The target is a phage-related protein from Pseudomonadota, possibly a single domain of it: MRKEKPIDWRGSSFRDIKDDSIFTPNARKEAGFQLNRIQAGLEPDDWKPFDVVGAGTKEIRINIGDGWFRVMYLAKFPEAVYVLHCFKKKTTATSKHDKDIAAVRYKAVIQERSK

The starting design is a 77-residue minibinder: MTRREIARGFERLYERIERLARRLGKPAAVLWLLLQSSGAAAPGGDLSPEDRREAERLRRVMAALLRAEAEEARRRR

The predicted pose of the binder on its target:
């Protein structure tokens, strides 16, 4: 009867992943499958570390015909998988804007957990 | 469960989610994410009793498949 840890969507991350102007339906479905793997204690199929956002931060990489999509997440804590930022890439490098958004939310998670 | 059986289980679960999503007027991928999420995102009191029961059954199936996937991964070590 172990509970699998739920997803805790930070800031606008759930709104963004639901927004068809950001995530296509196919990308959203794929993100759901990859997040399920993370909830099971596995790594997503394609990911990279992103510690510049904060220690333990990782990025799910979804590269499909509809575009290149990213989900930055933090799964090292036992209570939840924290989704920090969901975005579509416009270039090969993750923008400073997207890194900054995720970093603010990372800091908020750390602050909330220290209470 | 094998990895193949788990994958088929998630496929069948998604089909059931698609059916419920159509009844609720939601995109299936959105309902999928809602079922994975912590409590604030849960479907509210506008569900019929039948739809509420189905959503709860889907959450249970999802939880069981997640447990099976975690257990299968441990066996591979």
């Amino acid at each position: 009867m172990r509970k699998e840890k739920p997803i805790d969507w930070r800031g606008s991350s759930f709104r963004d992943i639901k927004d068809d102007s950001i995530f296509t339906p196919n990308a959203r479905k794929e993100a759901g499958f990859q997040l399920n793997r993370i909830q099971a204690g596995l790594e997503p199929d394609d990911w990279k570390p992103f510690d510049v956002v904060g220690a333990g931060t990782k990025e799910i990489r979804i590269n499909i015909g509809d575009g290149w999509f990213r989900v930055m997440y933090l799964a090292k804590f036992p209570e939840a998988v924290y989704v920090l930022h969901c975005f579509k890439k416009k270039t090969t490098a993750t923008s400073k804007h997207d890194k900054d958004i995720a970093a603010v939310r990372y800091k908020a998670v750390i602050q909330e957990r220290s209470k | 469960m094998t990895r193949r059986e788990i994958a088929r289980g998630f496929e069948r679960l998604y089909e059931r989610i698609e059916r419920l999503a159509r009844r609720l007027g939601k995109p299936a991928a959105v309902l999928w994410l809602l079922l994975q999420s912590s409590g604030a995102a849960a479907p509210g009191g506008d569900l019929s009793p039948e739809d509420r029961r189905e959503a709860e059954r889907l959450r249970r199936v999802m939880a069981a498949l997640l447990r099976a996937e975690a257990e299968e991964a441990r066996r591979r070590r």

The site on the target combines a strand, Ile7 to Trp9, with a helical surface that carries Phe14, Ile17 and Lys18 and continues from Pro25 to Ala40. Loops add Glu4, Pro6 and Leu42. The binder lays its second helix across the strand and the helical surface, while its first helix touches target Lys29 and Asn36 and its third reaches target Glu4, Arg37 and Leu42. All structures and binding changes here are computed predictions, and none is measured. Each trial starts from the best design so far, the parent sequence.

The first trial is Gln36Met. In helix 2, binder Gln36 pairs its backbone with target Ile7, hydrogen bonds to target Gln39 and packs against both. Predicted binding with Gln36Met worsens, and the mutation is dropped. The variant has no reliable pose, so I can only suspect that the amide's hydrogen bonding is missed.

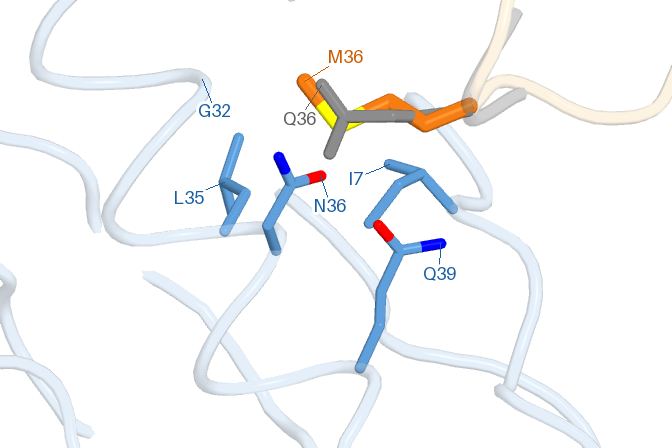
Gln36Met is shown with the old side chain in gray, the new one in orange, and target Ile7, Gly32, Leu35, Asn36 and Gln39 in blue. Each close-up shows one of several predicted models, with close polar atoms joined by dashes; only those that persist from model to model count as bonds in the text.

Arg76Glu reverses a charge near the end of helix 3, where the arginine has no lasting contact with the target. On this mutation, computed binding stays put. The glutamate finds no partner either, which probably explains the indifference, and the parent sequence is kept.

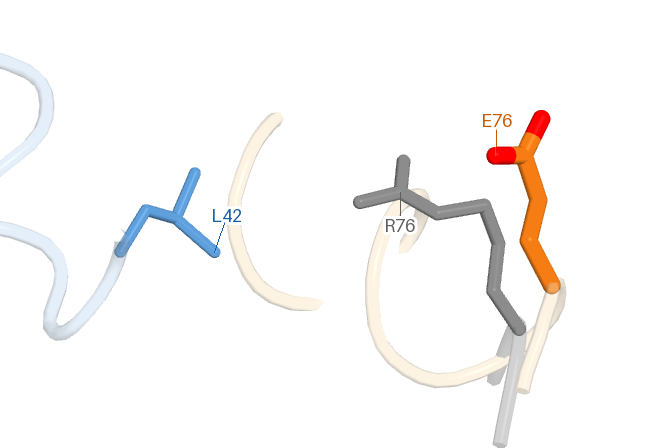
Arg76Glu is shown with target Leu42.

The next trial pairs Phe10His with Leu33Ala. Binder Phe10 rests on target Asn36, and binder Leu33 sits among target Trp9, Phe14, Ile17 and Arg28. The pair greatly weakens predicted binding and is discarded. No dependable pose emerges. Alanine would plausibly leave that largely hydrophobic pocket underfilled, but the histidine may share the blame.

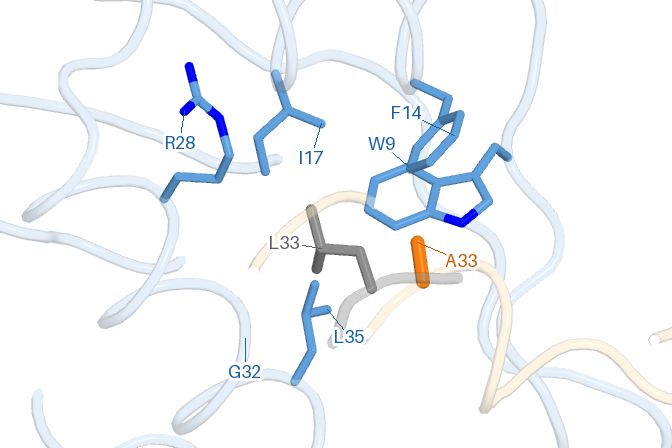
Leu33Ala, with the variant laid onto the parent's pose, is shown among target Trp9, Phe14, Ile17 and Arg28.

Tyr14Asp and Gln36Trp replace the helix 1 tyrosine that lies against target Lys29 and the glutamine that meets target Ile7 and Gln39. Modelled binding with these mutations worsens sharply, and neither is kept. The variant cannot be placed with confidence. Aspartate gives up the ring's packing surface, and tryptophan may be too bulky for the glutamine's spot.

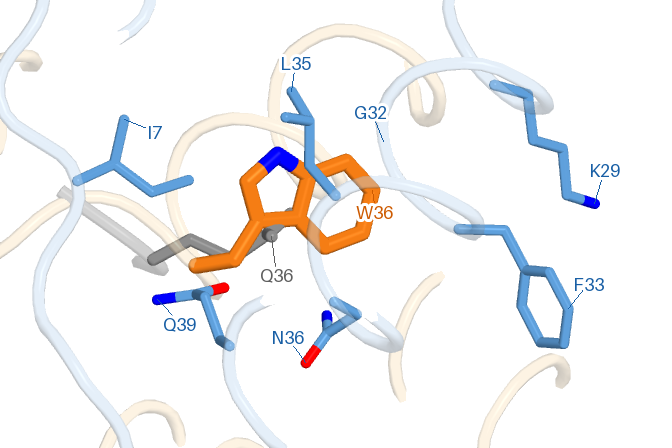
Gln36Trp is shown with target Ile7, Gly32, Phe33, Asn36 and Gln39.

Tyr14Phe and Gln36Phe put phenylalanine at the same two positions, facing target Lys29 and target Ile7 and Gln39 respectively. Here expected binding goes down a long way, so the parent sequence stands. Again there is no trustworthy pose. The tyrosine loses only a hydroxyl, which makes me suspect binder position 36, though the trial does not separate them.

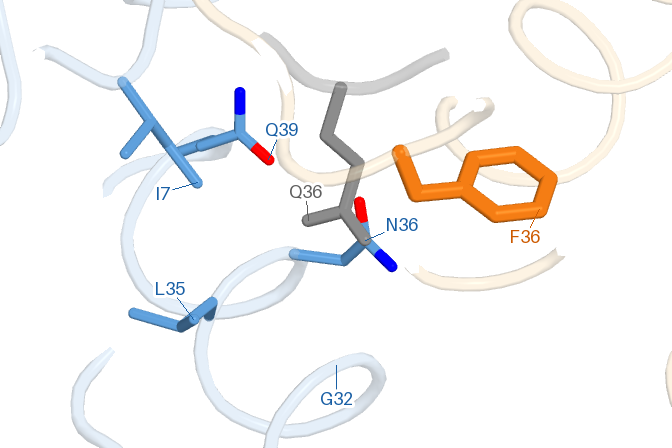
Gln36Phe is shown with target Ile7, Gly32, Leu35, Asn36 and Gln39.

Tyr14Asp now comes with Ala63Asn, changing the ring on target Lys29 and a helix 3 alanine that only grazes target Glu4. Together they weaken predicted binding and are set aside. With the pose uncertain, contacts cannot explain this, but offering the lysine an acid is apparently not enough in this combination.

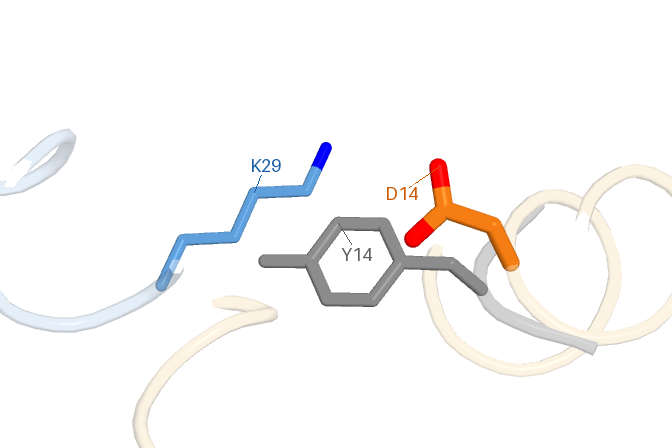
Tyr14Asp is shown with target Lys29.

Val30Arg and Gln36Ser both fall in helix 2, where the valine leans on target Lys18 and the glutamine on target Ile7 and Gln39. Computed binding with the pair is much worse, and the parent sequence is unchanged. There is no firm pose to read. Arginine could be repelled by the lysine, and serine is probably too short to reproduce the amide's bonding.

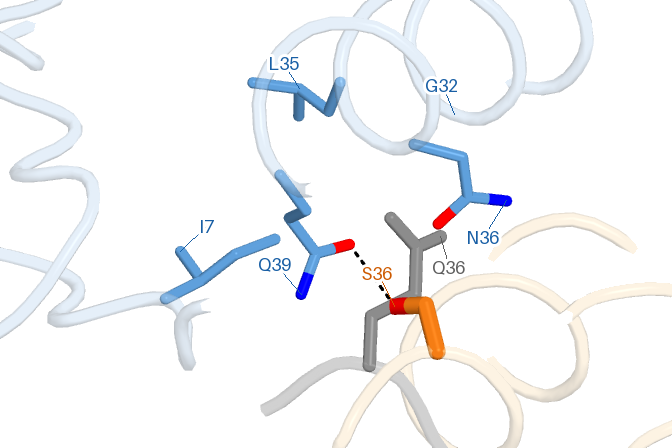
Gln36Ser is shown with target Ile7, Gly32, Leu35, Asn36 and Gln39.

Leu34Trp enlarges a helix 2 residue that packs against target Phe14. For this mutation, predicted binding goes down, and the leucine stays. The complex is too uncertain to interpret, though a rigid indole may fit poorly where a more flexible chain can lie against the ring.

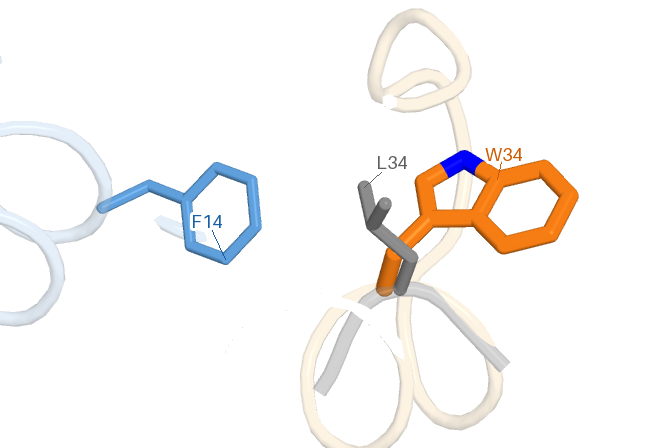
Leu34Trp is shown with target Phe14.

Leu66Arg alters helix 3, where the leucine touches target Glu4, Asn36 and Gln39. The mutation greatly strengthens predicted binding, and the variant becomes the parent sequence. The arginine forms a salt bridge with target Glu4, hydrogen bonds to target Asn36 and Gln39, and packs against target Gln39 and Ala40. It likely satisfies polar groups that leucine could only cover. Elsewhere, binder Phe10 and Tyr14 both gain contact with target Phe33, while binder Gln36 gives up its side-chain bond to target Gln39.

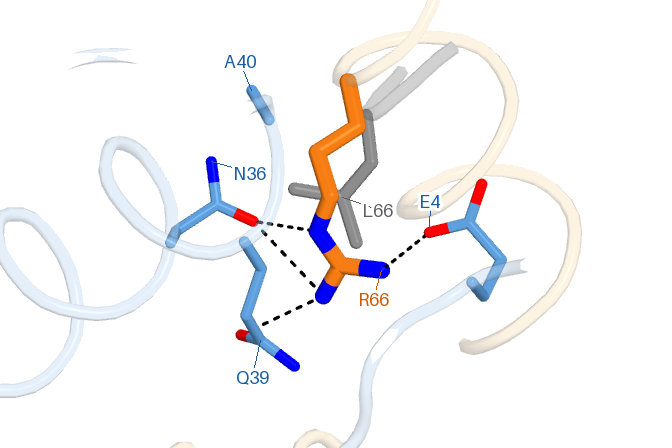
Leu66Arg is shown with target Glu4, Asn36, Gln39 and Ala40.

Gln36Met is tried on this new parent, in which the glutamine's side chain hydrogen bonds to the backbone of target Gly32 and Asn36. Modelled binding with the methionine worsens greatly, so glutamine is retained. Methionine keeps the main-chain bonds to target Ile7 and Gln39 and packs against target Gly32, Leu35, Asn36 and Gln39, but the pose shifts and binder Leu33 loses target Phe14. I infer that the amide holds helix 2 in register in a way that packing alone cannot.

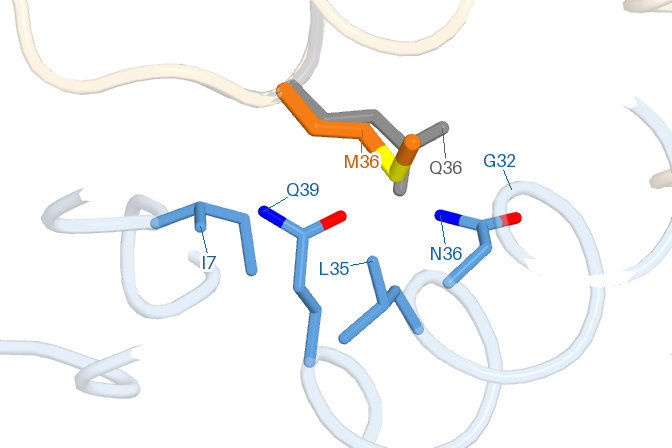
Gln36Met is shown with target Ile7, Gly32, Leu35, Asn36 and Gln39.

Ala29Ser and Leu34Glu make helix 2 more polar. The alanine sits against target Arg28 and Lys29, the leucine against target Phe14. With this pair, expected binding goes up, and both enter the parent sequence. Serine keeps the packing and adds a hydrogen bond to target Arg28, which binder Val30 now touches too, while glutamate still lies on target Phe14. The new bond is a plausible cause, but neither mutation is tested alone.

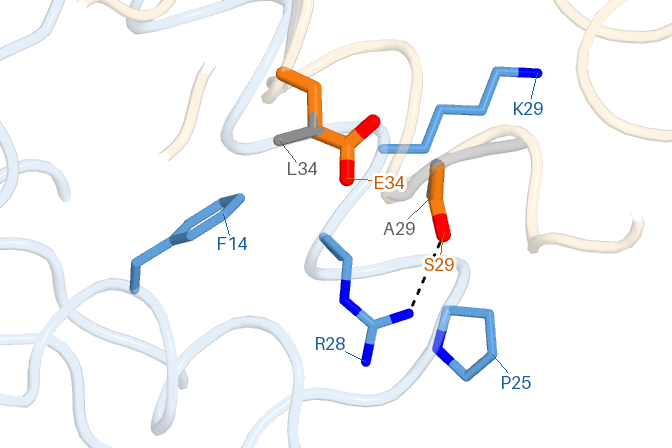
Ala29Ser and Leu34Glu are shown with target Phe14, Pro25, Arg28 and Lys29.

Glu34Met and Glu69Met remove two acids, the one on target Phe14 and one in helix 3 that forms a salt bridge with target Arg37 and touches target Leu42. The pair strengthens predicted binding and is carried forward. Binder Met34 rests on target Phe14, Met69 lies along target Arg37 and Leu42, and binder Gln36 gains a hydrogen bond to target Asn36. Flexible hydrophobic chains may suit these surfaces well enough to outweigh the lost salt bridge, although their separate shares are unknown.

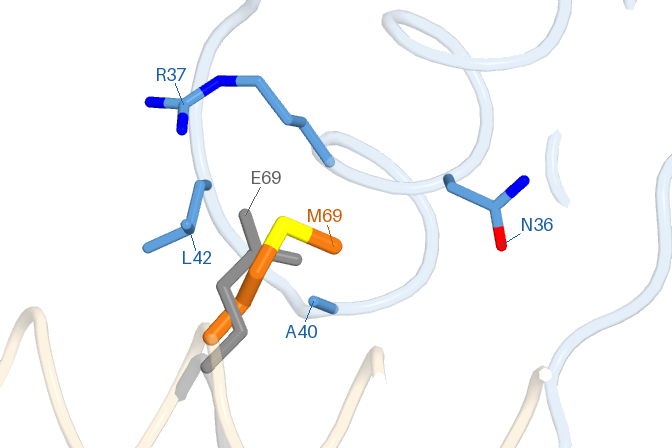
Glu69Met is shown with target Asn36, Arg37, Ala40 and Leu42.

Ser37Met changes the loop after helix 2, where the serine hydrogen bonds to target Trp9. Computed binding with Ser37Met worsens, and the serine stays. Methionine packs against target Trp9 and Phe14, but the serine's bond is gone. So are the bonds from binder Ser38 to target Ile7 and from the backbone of binder Gln36 to target Gln39. The larger side chain seems to lever the loop away from the strand.

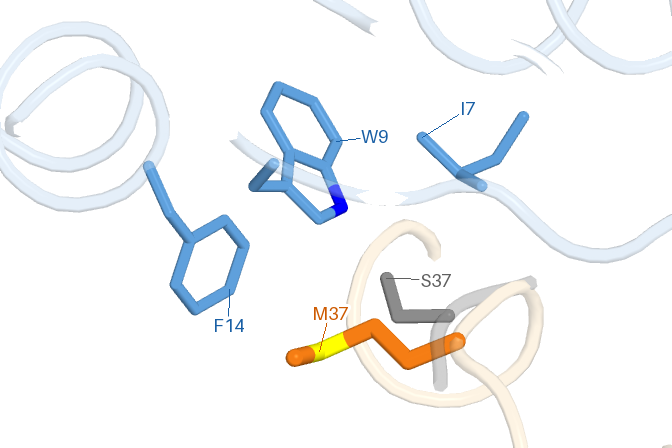
Ser37Met is shown with target Ile7, Trp9 and Phe14.

Ala63Leu enlarges the helix 3 alanine, which in this parent packs against target Glu4. On this mutation, predicted binding stays about level, and it is not adopted. Leucine makes no persistent contact, and binder Arg66 loses its salt bridge to target Glu4. That hints that the arginine's value lies more in its hydrogen bonds and packing than in the charge pair.

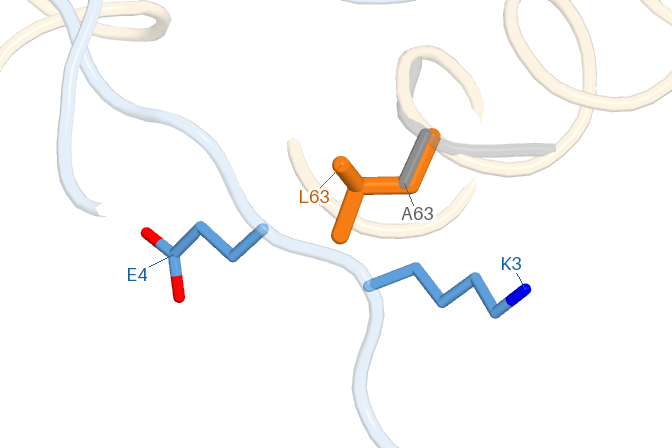
Ala63Leu is shown with target Lys3 and Glu4.

Ala41Ser adds a hydroxyl to a binder loop residue that touches target Phe14. It leaves modelled binding essentially unchanged, and the parent sequence remains. Serine makes the same contact, so either small side chain appears to serve.

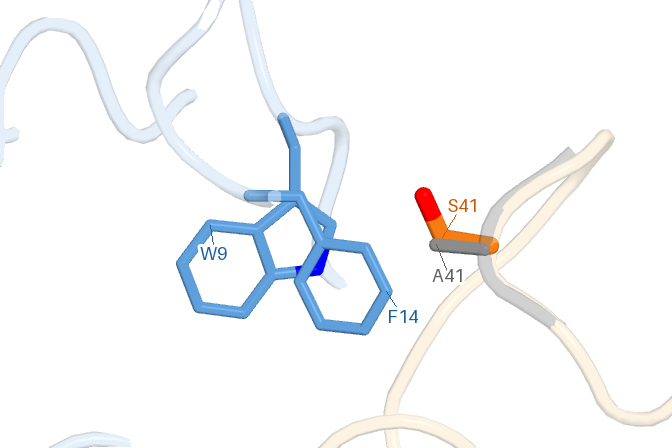
Ala41Ser is shown with target Trp9 and Phe14.

Gln36Phe and Ala41Asp replace the glutamine, now bonded to target Ile7, Gly32, Asn36 and Gln39, and the alanine on target Phe14. Predicted binding with the pair worsens, and both are dropped. The phenylalanine packs into the glutamine's site without any of its hydrogen bonds, the aspartate holds no contact, and binder Leu33 loses target Trp9. The missing bonds fit the Gln36Met results, though a charge beside an aromatic ring may also cost something.

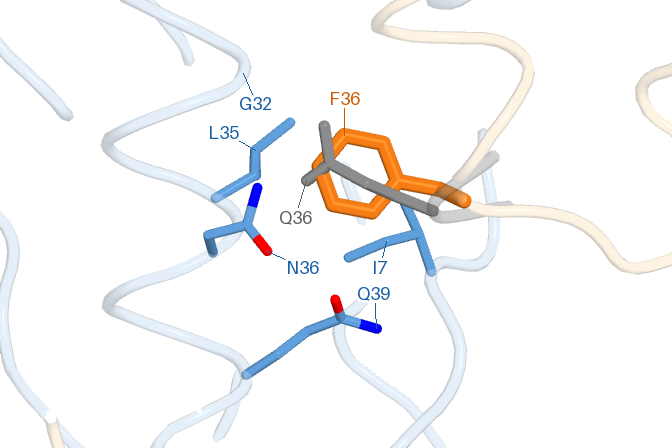
Gln36Phe is shown with target Ile7, Gly32, Leu35, Asn36 and Gln39.

Ser38Thr is combined with Arg66Leu. The loop serine touches target Pro6 and bonds to the backbone of target Ile7, while the arginine engages target Glu4, Asn36, Gln39 and Ala40. For this pair, expected binding goes down, and neither is kept. Threonine retains the backbone pairing and touches target Asp8, but loses the side-chain bond. Leucine covers the arginine's neighbours without polar bonds. The result agrees with the earlier Leu66Arg trial, though threonine may contribute.

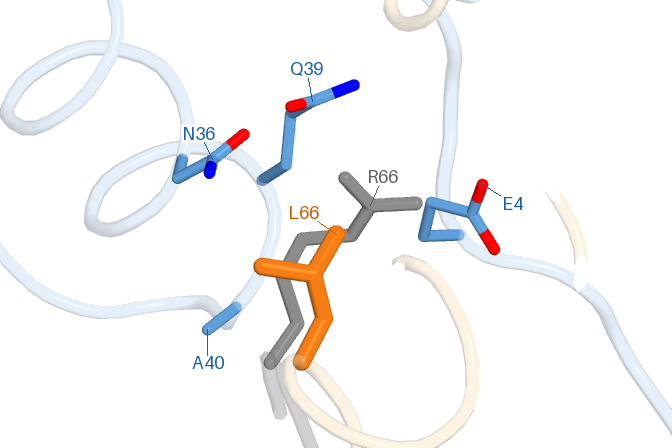
Arg66Leu is shown with target Glu4, Asn36, Gln39 and Ala40.

Ser29Asp places an acid where the binder's serine touches target Pro25 and hydrogen bonds to target Arg28. It leaves predicted binding about the same, so serine is kept. Aspartate preserves the packing and turns the hydrogen bond into a salt bridge, whose benefit may be offset by the cost of stripping water from the charges.

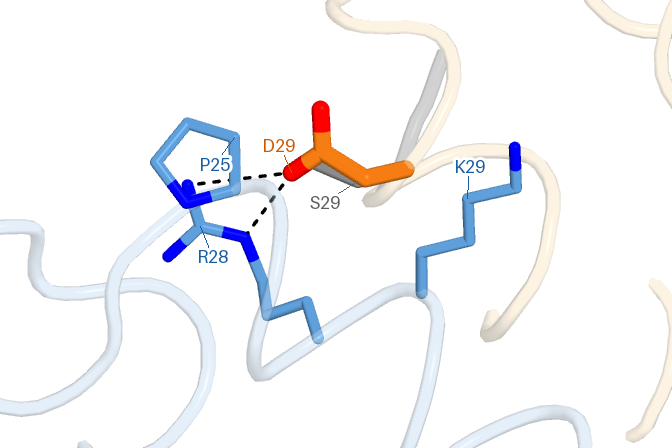
Ser29Asp is shown with target Pro25, Arg28 and Lys29.

The best design of the series carries Ala29Ser, Leu34Met, Leu66Arg and Glu69Met. It has a confidently modelled interface and is predicted to bind far better than the start: MTRREIARGFERLYERIERLARRLGKPASVLWLMLQSSGAAAPGGDLSPEDRREAERLRRVMAALRRAMAEEARRRR

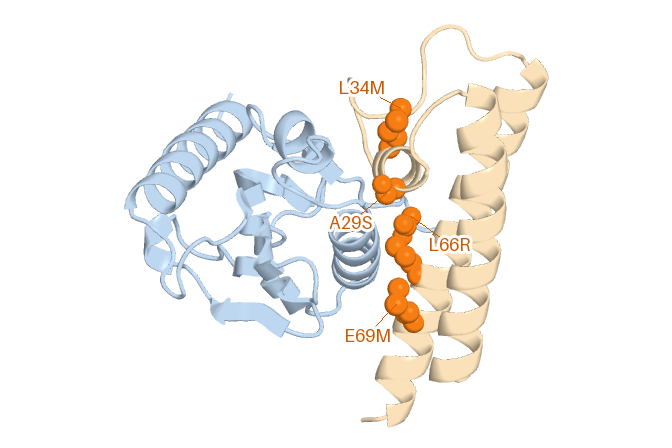
The whole final complex is shown with the target in pale blue, the binder in pale orange and the side chains that differ from the start as orange spheres.

Against this target, the predictions favor an interface built on binder helix 2 and the loop after it. They want glutamine at binder position 36, bonding to target Gly32 and Asn36, since every variant that replaces it fares worse. Beside it, binder Leu33 fills the pocket formed by target Trp9, Phe14 and Ile17, and binder Trp32 covers target Gly32 and Phe33, although the leucine is changed only in a pair and the tryptophan never. Serines at binder positions 37 and 38 keep the loop bonded to the target strand.

On helix 3, the clearest preference is for arginine at position 66, where it can hydrogen bond to target Asn36 and Gln39. On the evidence of paired mutations, the predictions also favor methionine at binder positions 34 and 69, against target Phe14 and Leu42 respectively, and a small polar residue at binder position 29, where serine and aspartate serve target Arg28 about equally. The single changes at binder positions 41, 63 and 76 make little difference. What the predictions advise against is tryptophan at binder position 34, bulk at 37, and trading the hydrogen bonds at 36 or 66 for hydrophobic contact.